Substitutions in a minibinder against an acyl dehydratase

The target was an acyl dehydratase from Actinomycetes.

Target sequence: MPVDHDSVLGPWGWFEDFYPGQQMRHSRAATVGEVEGSGPAKQVMNTAQAHFNDHFLTGSPLGDERLVFGLATASLVYGLASQDTAEHAVAELGWSRLRFRAPVHHGDTIEAFTEVVSVEPGSDDRDPGTVVFRHWGRRHDGVVVFEGERSTLVRRRCS

Starting binder: MRSSDVRIRKAELNFPENLKAFATLITTDDDKELDVDFEGAKKLDESEKFLVMKRVAKEFGLSLF

The two are predicted to dock like this:
């Protein structure tokens, strides 16, 4: 029997499923290994020693190991949130108030969380609506390492 | 308390398929805040989001968390 094409659409995460104040703890976490920690900096030729030299930060408040590149942490948090927030997104509109709160080192495990800040319907009741999400990443010891907002255009269920 | 020094840096970044990103870095004595607004944006998959993040970091020389 062929699969009904309508049955392959994800059942949740349409514009109508989001409401202000709604909070999510995303089900996946990720441990930042060597590839995840050093690779992104190499890919953009960011040559800052803090990302490549374990002894550069010795004795500093940031720790005595290489730091994970902060925007790699941001990308990780957005990725961990994406299945629950961006399944039916049609456009990325912007990222706001990205803040890097604490260092991340190789071996750290990051969880992601989301709060819906606002929802704004389109001008037509069939048009996608705008959802503003606030995301944050938390290190395995409970420390928030990143936070930021993401503005996305999300399809309505019957569009 | 005296006013904190605020430094604002802006960049326009161009990507394939007519995607533009307008990045603003706001730095105070104690904090950094980054904003990115898109023009021509479509749904960005995770690798495209990561590419934008990498380009912004390179543009502003962001090297710490």
């Amino acid at each position: 029997m062929p699969v009904d094409h309508d049955s392959v659409l994800g059942p949740w995460g349409w514009f109508e499923d989001f409401y202000p104040g709604q909070q999510m703890r995303h089900s996946r976490a990720a441990t930042v290994g060597e590839v995840e920690g050093s690779g992104p900096a190499k890919q953009v030729m960011n040559t800052a020693q803090a990302h490549f030299n374990d002894h550069f930060l010795t004795g500093s408040p940031l720790g005595d190991e290489r730091l994970v590149f902060g925007l790699a942490t941001a990308s990780l948090v957005y990725g961990l949130a994406s299945q629950d927030t961006a399944e039916h997104a049609v456009a990325e509109l912007g990222w706001s108030r990205l803040r890097f709160r604490a260092p991340v080192h190789h071996g750290d495990t990051i969880e992601a969380f989301t709060e819906v800040v606002s929802v704004e319907p389109g001008s037509d009741d069939r048009d996608p609506g705008t959802v503003v999400f606030r995301h944050w990443g938390r290190r395995h010891d409970g420390v928030v390492v990143f936070e930021g907002e993401r503005s996305t255009l999300v399809r309505r269920r019957c569009s | 308390m005296r006013s904190s020094d605020v430094r604002i840096r802006k960049a326009e970044l161009n990507f394939p398929e007519n995607l533009k990103a307008f990045a603003t870095l706001i730095t105070t004595d104690d904090d950094k805040e980054l904003d990115v607004d898109f023009e021509g944006a479509k749904k960005l998959d995770e690798s495209e989001k990561f590419l934008v993040m990498k380009r912004v970091a390179k543009e502003f020389g962001l090297s710490l968390f």

All structures and binding outcomes here are predictions from modeled interfaces, not measurements.

The first step, F38H/M53L, gave much looser predicted binding than the reference (the best design so far, here the starting binder). Phe38, on the binder's third strand, had covered target residues Glu92 to Trp95, while Met53, on its helix, nestled among target Leu71, Ala74, Tyr78, Trp95 and Leu98. The variant could not be placed reliably. A more polar ring or a shorter, branched chain may have fitted these sites poorly.

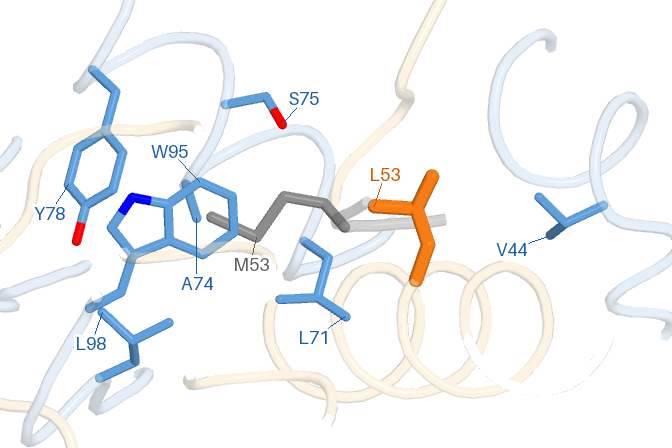
M53L overlaid on the reference pose near target Leu71, Tyr78 and Trp95, with the old side chain gray, the new one orange and target residues blue. Only one of the repeated predictions is pictured each time, with dashes for its possible hydrogen bonds; the text counts only contacts that most of the models share.

With E33I/V36T, the binder was expected to bind far less avidly. Both substitutions lay on the third strand, where Glu33 had formed a salt bridge with target Arg99 and Val36 had rested on target Trp95. No trustworthy pose emerged, but losing the charge or putting a hydroxyl against the indole could have been costly.

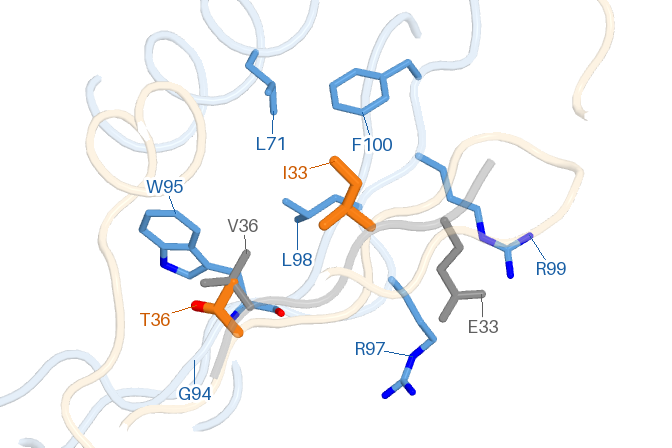
E33I/V36T overlaid on the reference pose near target Trp95, Arg97 and Arg99.

For M53F/A57Y, the result was a large predicted loss. These residues sat a helical turn apart, Met53 in its hydrophobic pocket and Ala57 against target Phe69 and Leu71. The variant's position was uncertain, and two rigid rings may have been too bulky for this face.

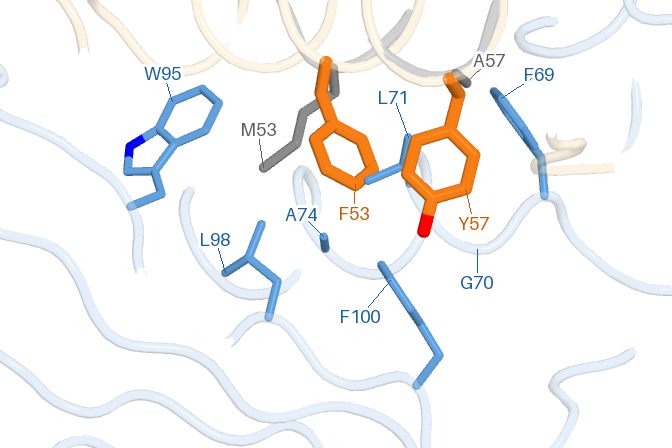
M53F/A57Y overlaid on the reference pose near target Phe69, Leu71 and Trp95.

K43Q/L44Y left predicted binding on par with the reference. In the binder's loop, Lys43 had hydrogen-bonded to the backbone of target Glu87 and Val90, whereas Gln43 only grazed the surface. Tyr44 reached beyond leucine's contact with target Glu92 to Ala86 and Ala89 through Ala91, and took over a backbone bond to Val90. The changes may have canceled out, and neither was kept.

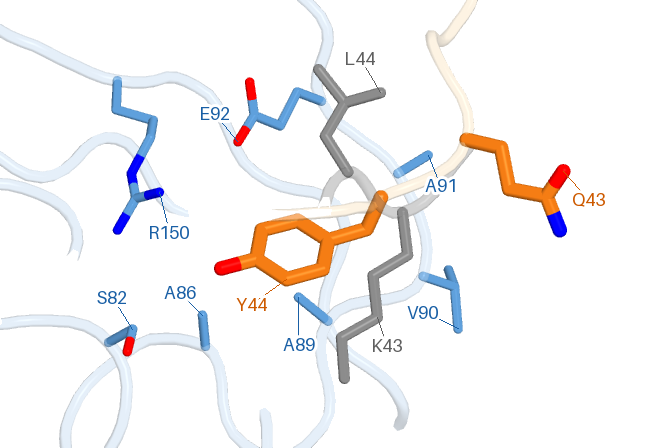
K43Q/L44Y beside target Ala86, Val90 and Glu92.

With F38W/S63Y, the modeled binder held the target much less avidly. Phe38 had lain along the target strand at Leu93, and Ser63, in the binder's tail, had made a backbone hydrogen bond with target His51. Either larger ring might have crowded its site, though the model offered no dependable pose to show it.

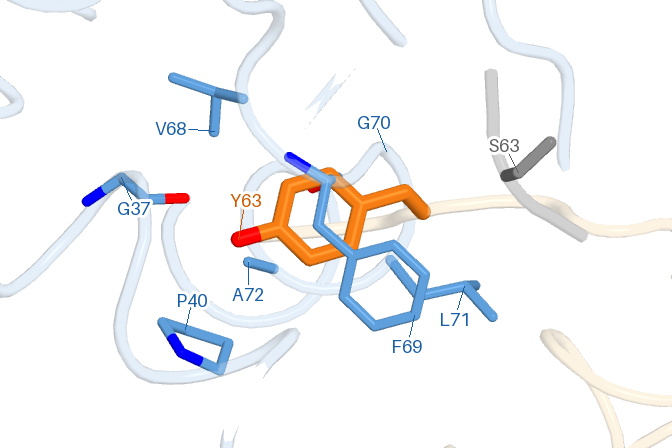
S63Y overlaid on the reference pose, with target Val68, Phe69 and Leu71.

The K42V/L44V variant showed a steep drop in computed binding. The binder's Lys42 had paired its backbone with target Glu92, and Leu44 had leaned on the same residue. The new arrangement was unresolved. Valine branches close to the backbone, so two of them could have distorted this loop.

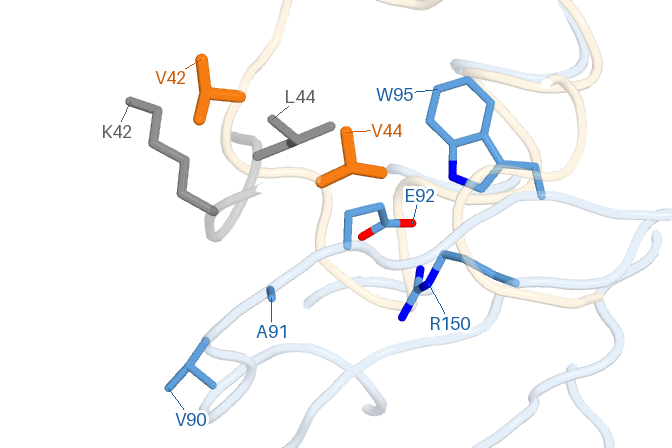
K42V/L44V overlaid on the reference pose near target Val90, Ala91 and Glu92.

E33P/F65L was predicted to bind far more loosely. The binder's Glu33 had engaged target Arg97 and Arg99, and its terminal Phe65 had contacted target Leu62, Phe100, Ala102 and Pro103. No reliable complex was obtained. Proline removes the charge and suits strands poorly, while leucine offers less surface, so either could have contributed.

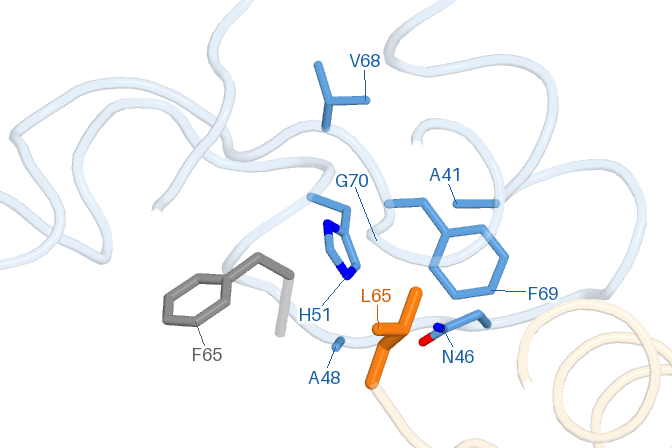
F65L overlaid on the reference pose, with target Asn46, His51 and Phe69.

With A41G/S63Q, the binder was expected to bind more avidly. Loop position 41 only brushed the target, before and after. Gln63 retained the backbone hydrogen bond with target His51, added one with Asn46, and lay against Asn46 and Ala48, while the binder's Met53 picked up target Ser75. Glutamine plausibly suited this polar patch, although glycine's flexibility may also have helped. This variant became the reference.

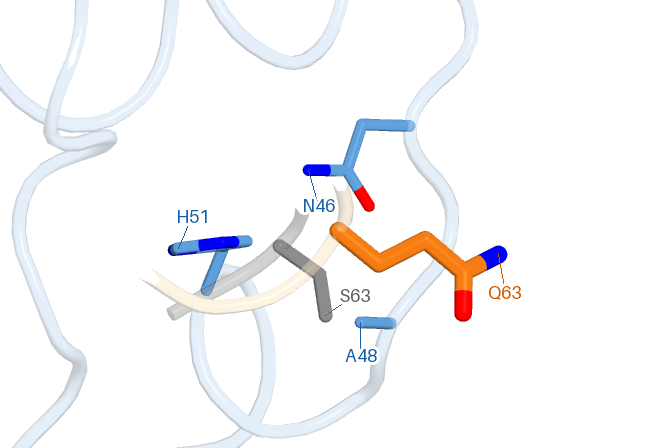
S63Q beside target Asn46, Ala48 and His51.

For D35W/L44Q, the computed result was a heavy loss. Asp35, on the binder's strand, had hydrogen-bonded to the backbone of target Arg97, and Leu44 had contacted target Glu92. The pose was doubtful, but tryptophan cannot accept a hydrogen bond as aspartate does, and glutamine makes a nonpolar loop contact polar.

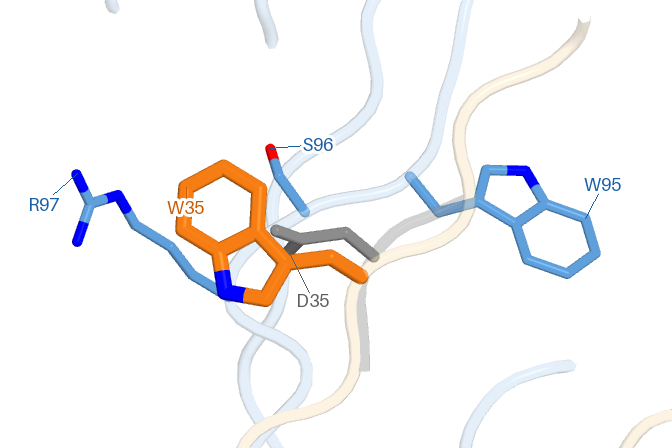
D35W beside target Trp95, Ser96 and Arg97.

K49I/A57I gave looser predicted binding. On the helix, Ile49 still met target Trp95 and removed a positive charge near target Arg150, while Ile57 touched target Leu71 as well as Phe69. Elsewhere, the binder's Phe50 gained target Leu71, but Met53 lost Ser75 and Gln63 lost Ala48. The branched side chains may have shifted the helix, though the contacts did not clearly explain the loss.

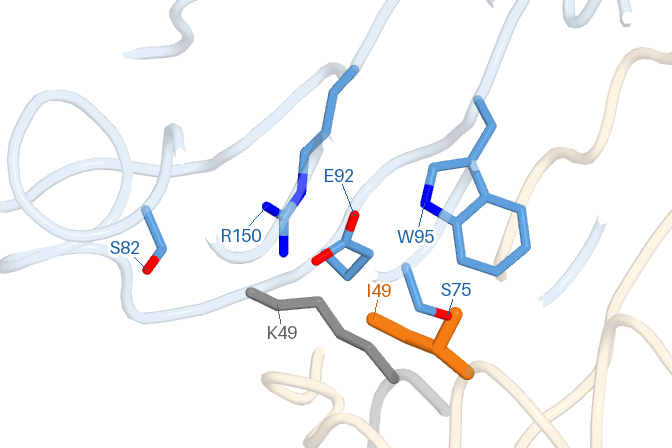
K49I beside target Ser82, Trp95 and Arg150.

With K43L/M53P, the binder was expected to bind much less avidly. The loop's Lys43 had hydrogen-bonded to the backbone of target Ala86 and Glu87, which a leucine side chain cannot do. Proline at 53 would give up methionine's reach toward target Tyr78 and Trp95 and could kink the helix. Without a credible pose, both explanations remained tentative.

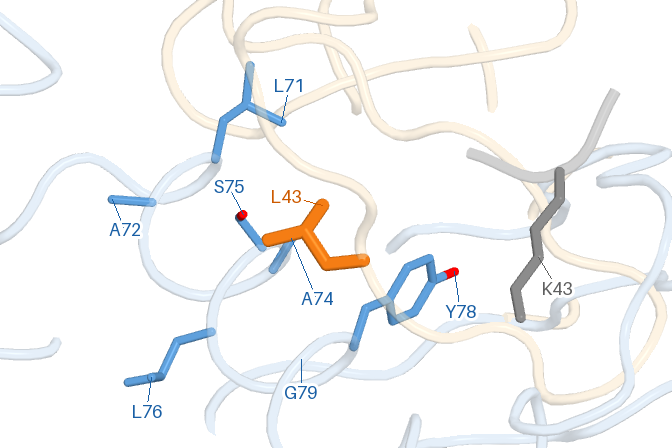
K43L overlaid on the reference pose, with target Leu71, Ser75 and Tyr78.

The F38Y/Q63R variant suffered a large predicted loss and could not be positioned with confidence. Tyrosine added a hydroxyl to the binder's ring over target Leu93 and Gly94, and arginine brought length and charge to the tail beside target Asn46 and His51. Position 38 may be sensitive even to small additions, but Arg63 could equally have been responsible.

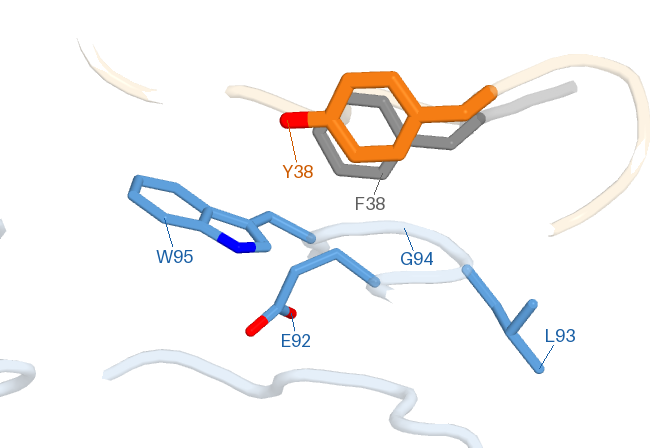
F38Y beside target Glu92, Leu93, Gly94 and Trp95.

D37S/F65Y was modeled to bind about as tightly as the reference. Strand position 37 stayed marginal to the interface. Tyr65 spread across target Leu62 and Phe100 through Pro103, where the reference's Phe65 met only Phe100. Meanwhile, the binder's Lys43 traded backbone bonds with target Ala86 and Glu87 for one with Ala89. Broader contact brought no net benefit, and the reference stayed.

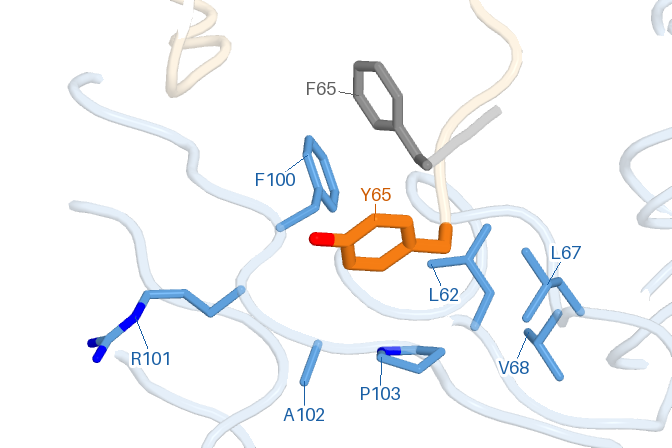
F65Y beside target Leu62, Phe100 and Pro103.

With L34I/K42R, the modeled binder gripped the target more avidly. Like leucine, Ile34 paired its backbone with target Arg97 and Leu98 and rested on Leu98. Arg42 preserved the backbone bond to target Glu92, and the binder's Lys43 lost its bond to Ala86. These contacts did not explain the gain, although isoleucine's preference for strands may have helped. Both substitutions were carried forward.

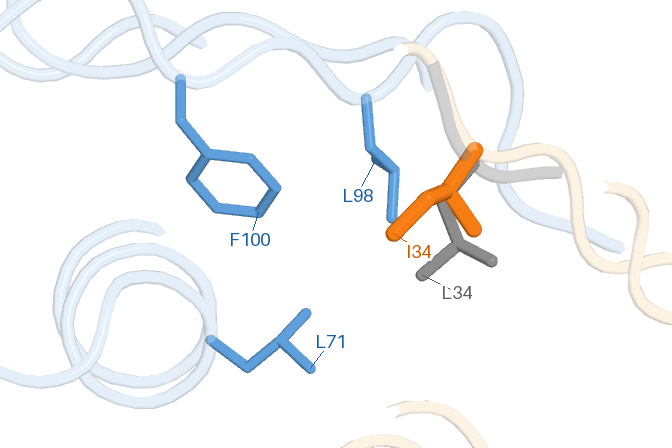
L34I beside target Leu71, Leu98 and Phe100.

For E46D/K49R, the result was a predicted gain. Helix position 46 remained in light contact with target Ser75, Gly79 and Ser82. Arg49 kept lysine's contact with target Trp95, added a hydrogen bond to Ser82 and lay against Arg150. Its flat guanidinium group may have offset both the like charge and the loss of a backbone bond between the binder's Phe65 and target Gly70, though Asp46 could share the credit. This became the reference.

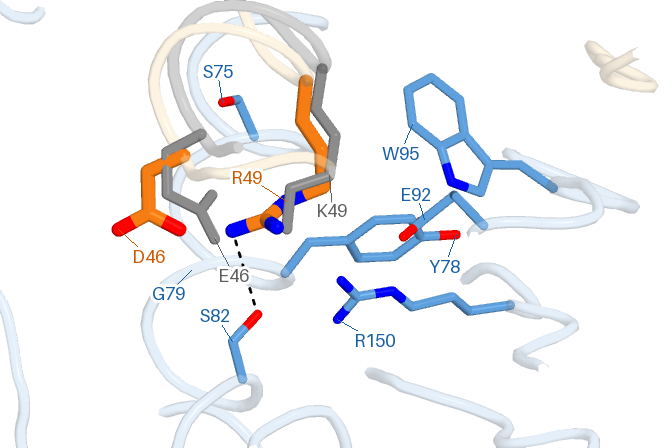
E46D/K49R beside target Ser82, Trp95 and Arg150.

F50Y/Q63N left computed binding roughly level. On the helix, Tyr50 kept target Ala72 and Ser75 but exchanged Pro40 for Val44 and Thr47. The shorter Asn63 gave up the bonds with target Asn46 and His51 and met Phe69 instead, and the binder's Lys54 lost its hydrogen bond to target Gln43. The new contacts may have balanced the old, and the pair was not adopted.

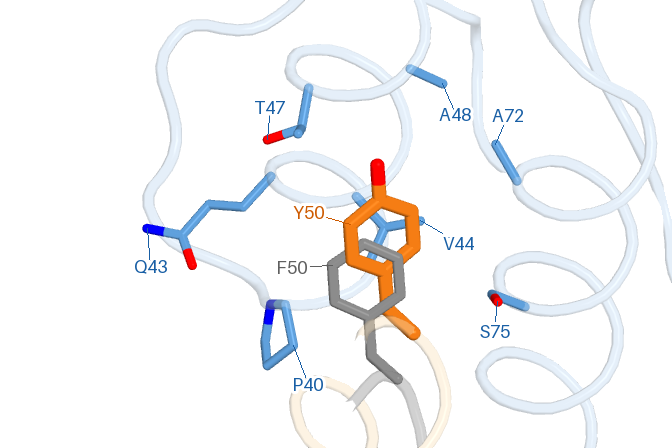
F50Y beside target Pro40, Val44, Thr47 and Ala72.

With K32V/Q63N, the binder was expected to bind much as before. Strand position 32 only skimmed target Leu98 and Arg99 with either side chain. Asn63 again left target Asn46 and His51, this time for Leu62, and the binder's Lys54 again lost target Gln43. The tail apparently had several comparable resting places. The reference was retained.

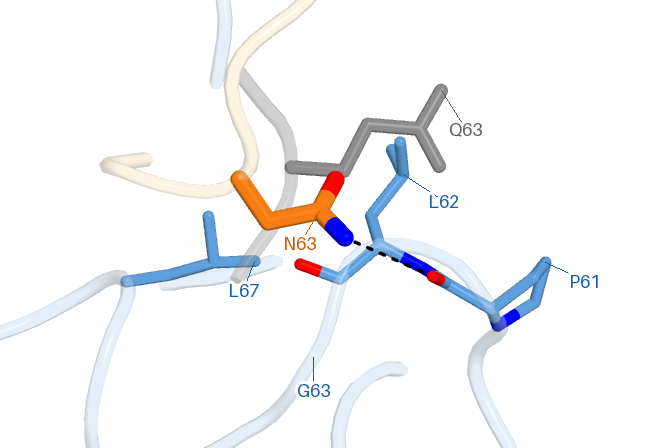
Q63N near target Pro61, Leu62 and Leu67, with the reference binder overlaid on the new pose.

The F38P/L64S variant showed a large predicted loss, with no convincing pose. The binder's Leu64 had made only glancing contacts near target His51 and Leu62. Proline at 38 removed both the ring lying over target Glu92 to Trp95 and the backbone NH available for strand pairing, making it the likelier, though unproven, cause.

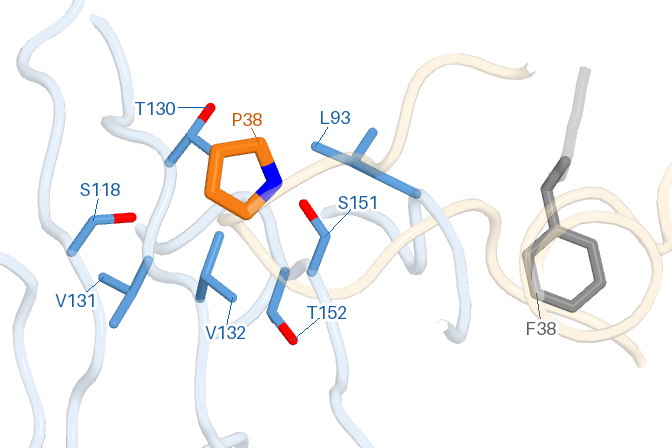
F38P overlaid on the reference pose, with target Leu93, Val131 and Ser151.

The best design overall combined L34I/A41G/K42R/E46D/K49R/S63Q. It had a confidently modeled interface and was predicted to bind far better than the starting binder.

Final binder: MRSSDVRIRKAELNFPENLKAFATLITTDDDKEIDVDFEGGRKLDDSERFLVMKRVAKEFGLQLF

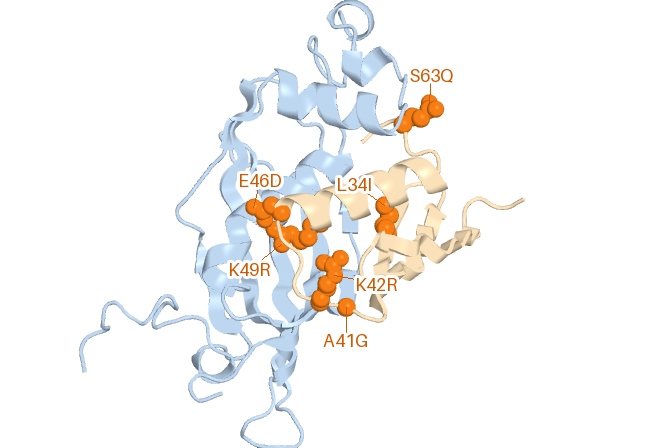
The final complex, with the target pale blue, the binder pale orange and the substituted side chains as orange spheres.

For this target, the predictions favor a binder that pairs its backbone with the stretch from target Val90 to Leu98 and covers target Trp95 from both strand and helix. On the binder's strand, that means isoleucine at 34, valine at 36 and phenylalanine at 38, with acidic residues at 31 and 33 near target Arg99 and aspartate at 35 for the Arg97 backbone. In the loop, they favor glycine at 41 and basic residues at 42 and 43. On the helix, they favor aspartate at 46, arginine at 49 toward target Ser82, an aromatic ring at 50, flexible methionine at 53 and small alanine at 57. In the tail, they favor glutamine at 63, although asparagine was tolerated, and an aromatic residue at 65.

The predictions argue against replacing the binder's Phe38 or Met53, removing the charge at 33, enlarging Ala57, or placing proline in the contacting strand or helix. Because the substitutions always came in pairs, each single-position preference remains an inference.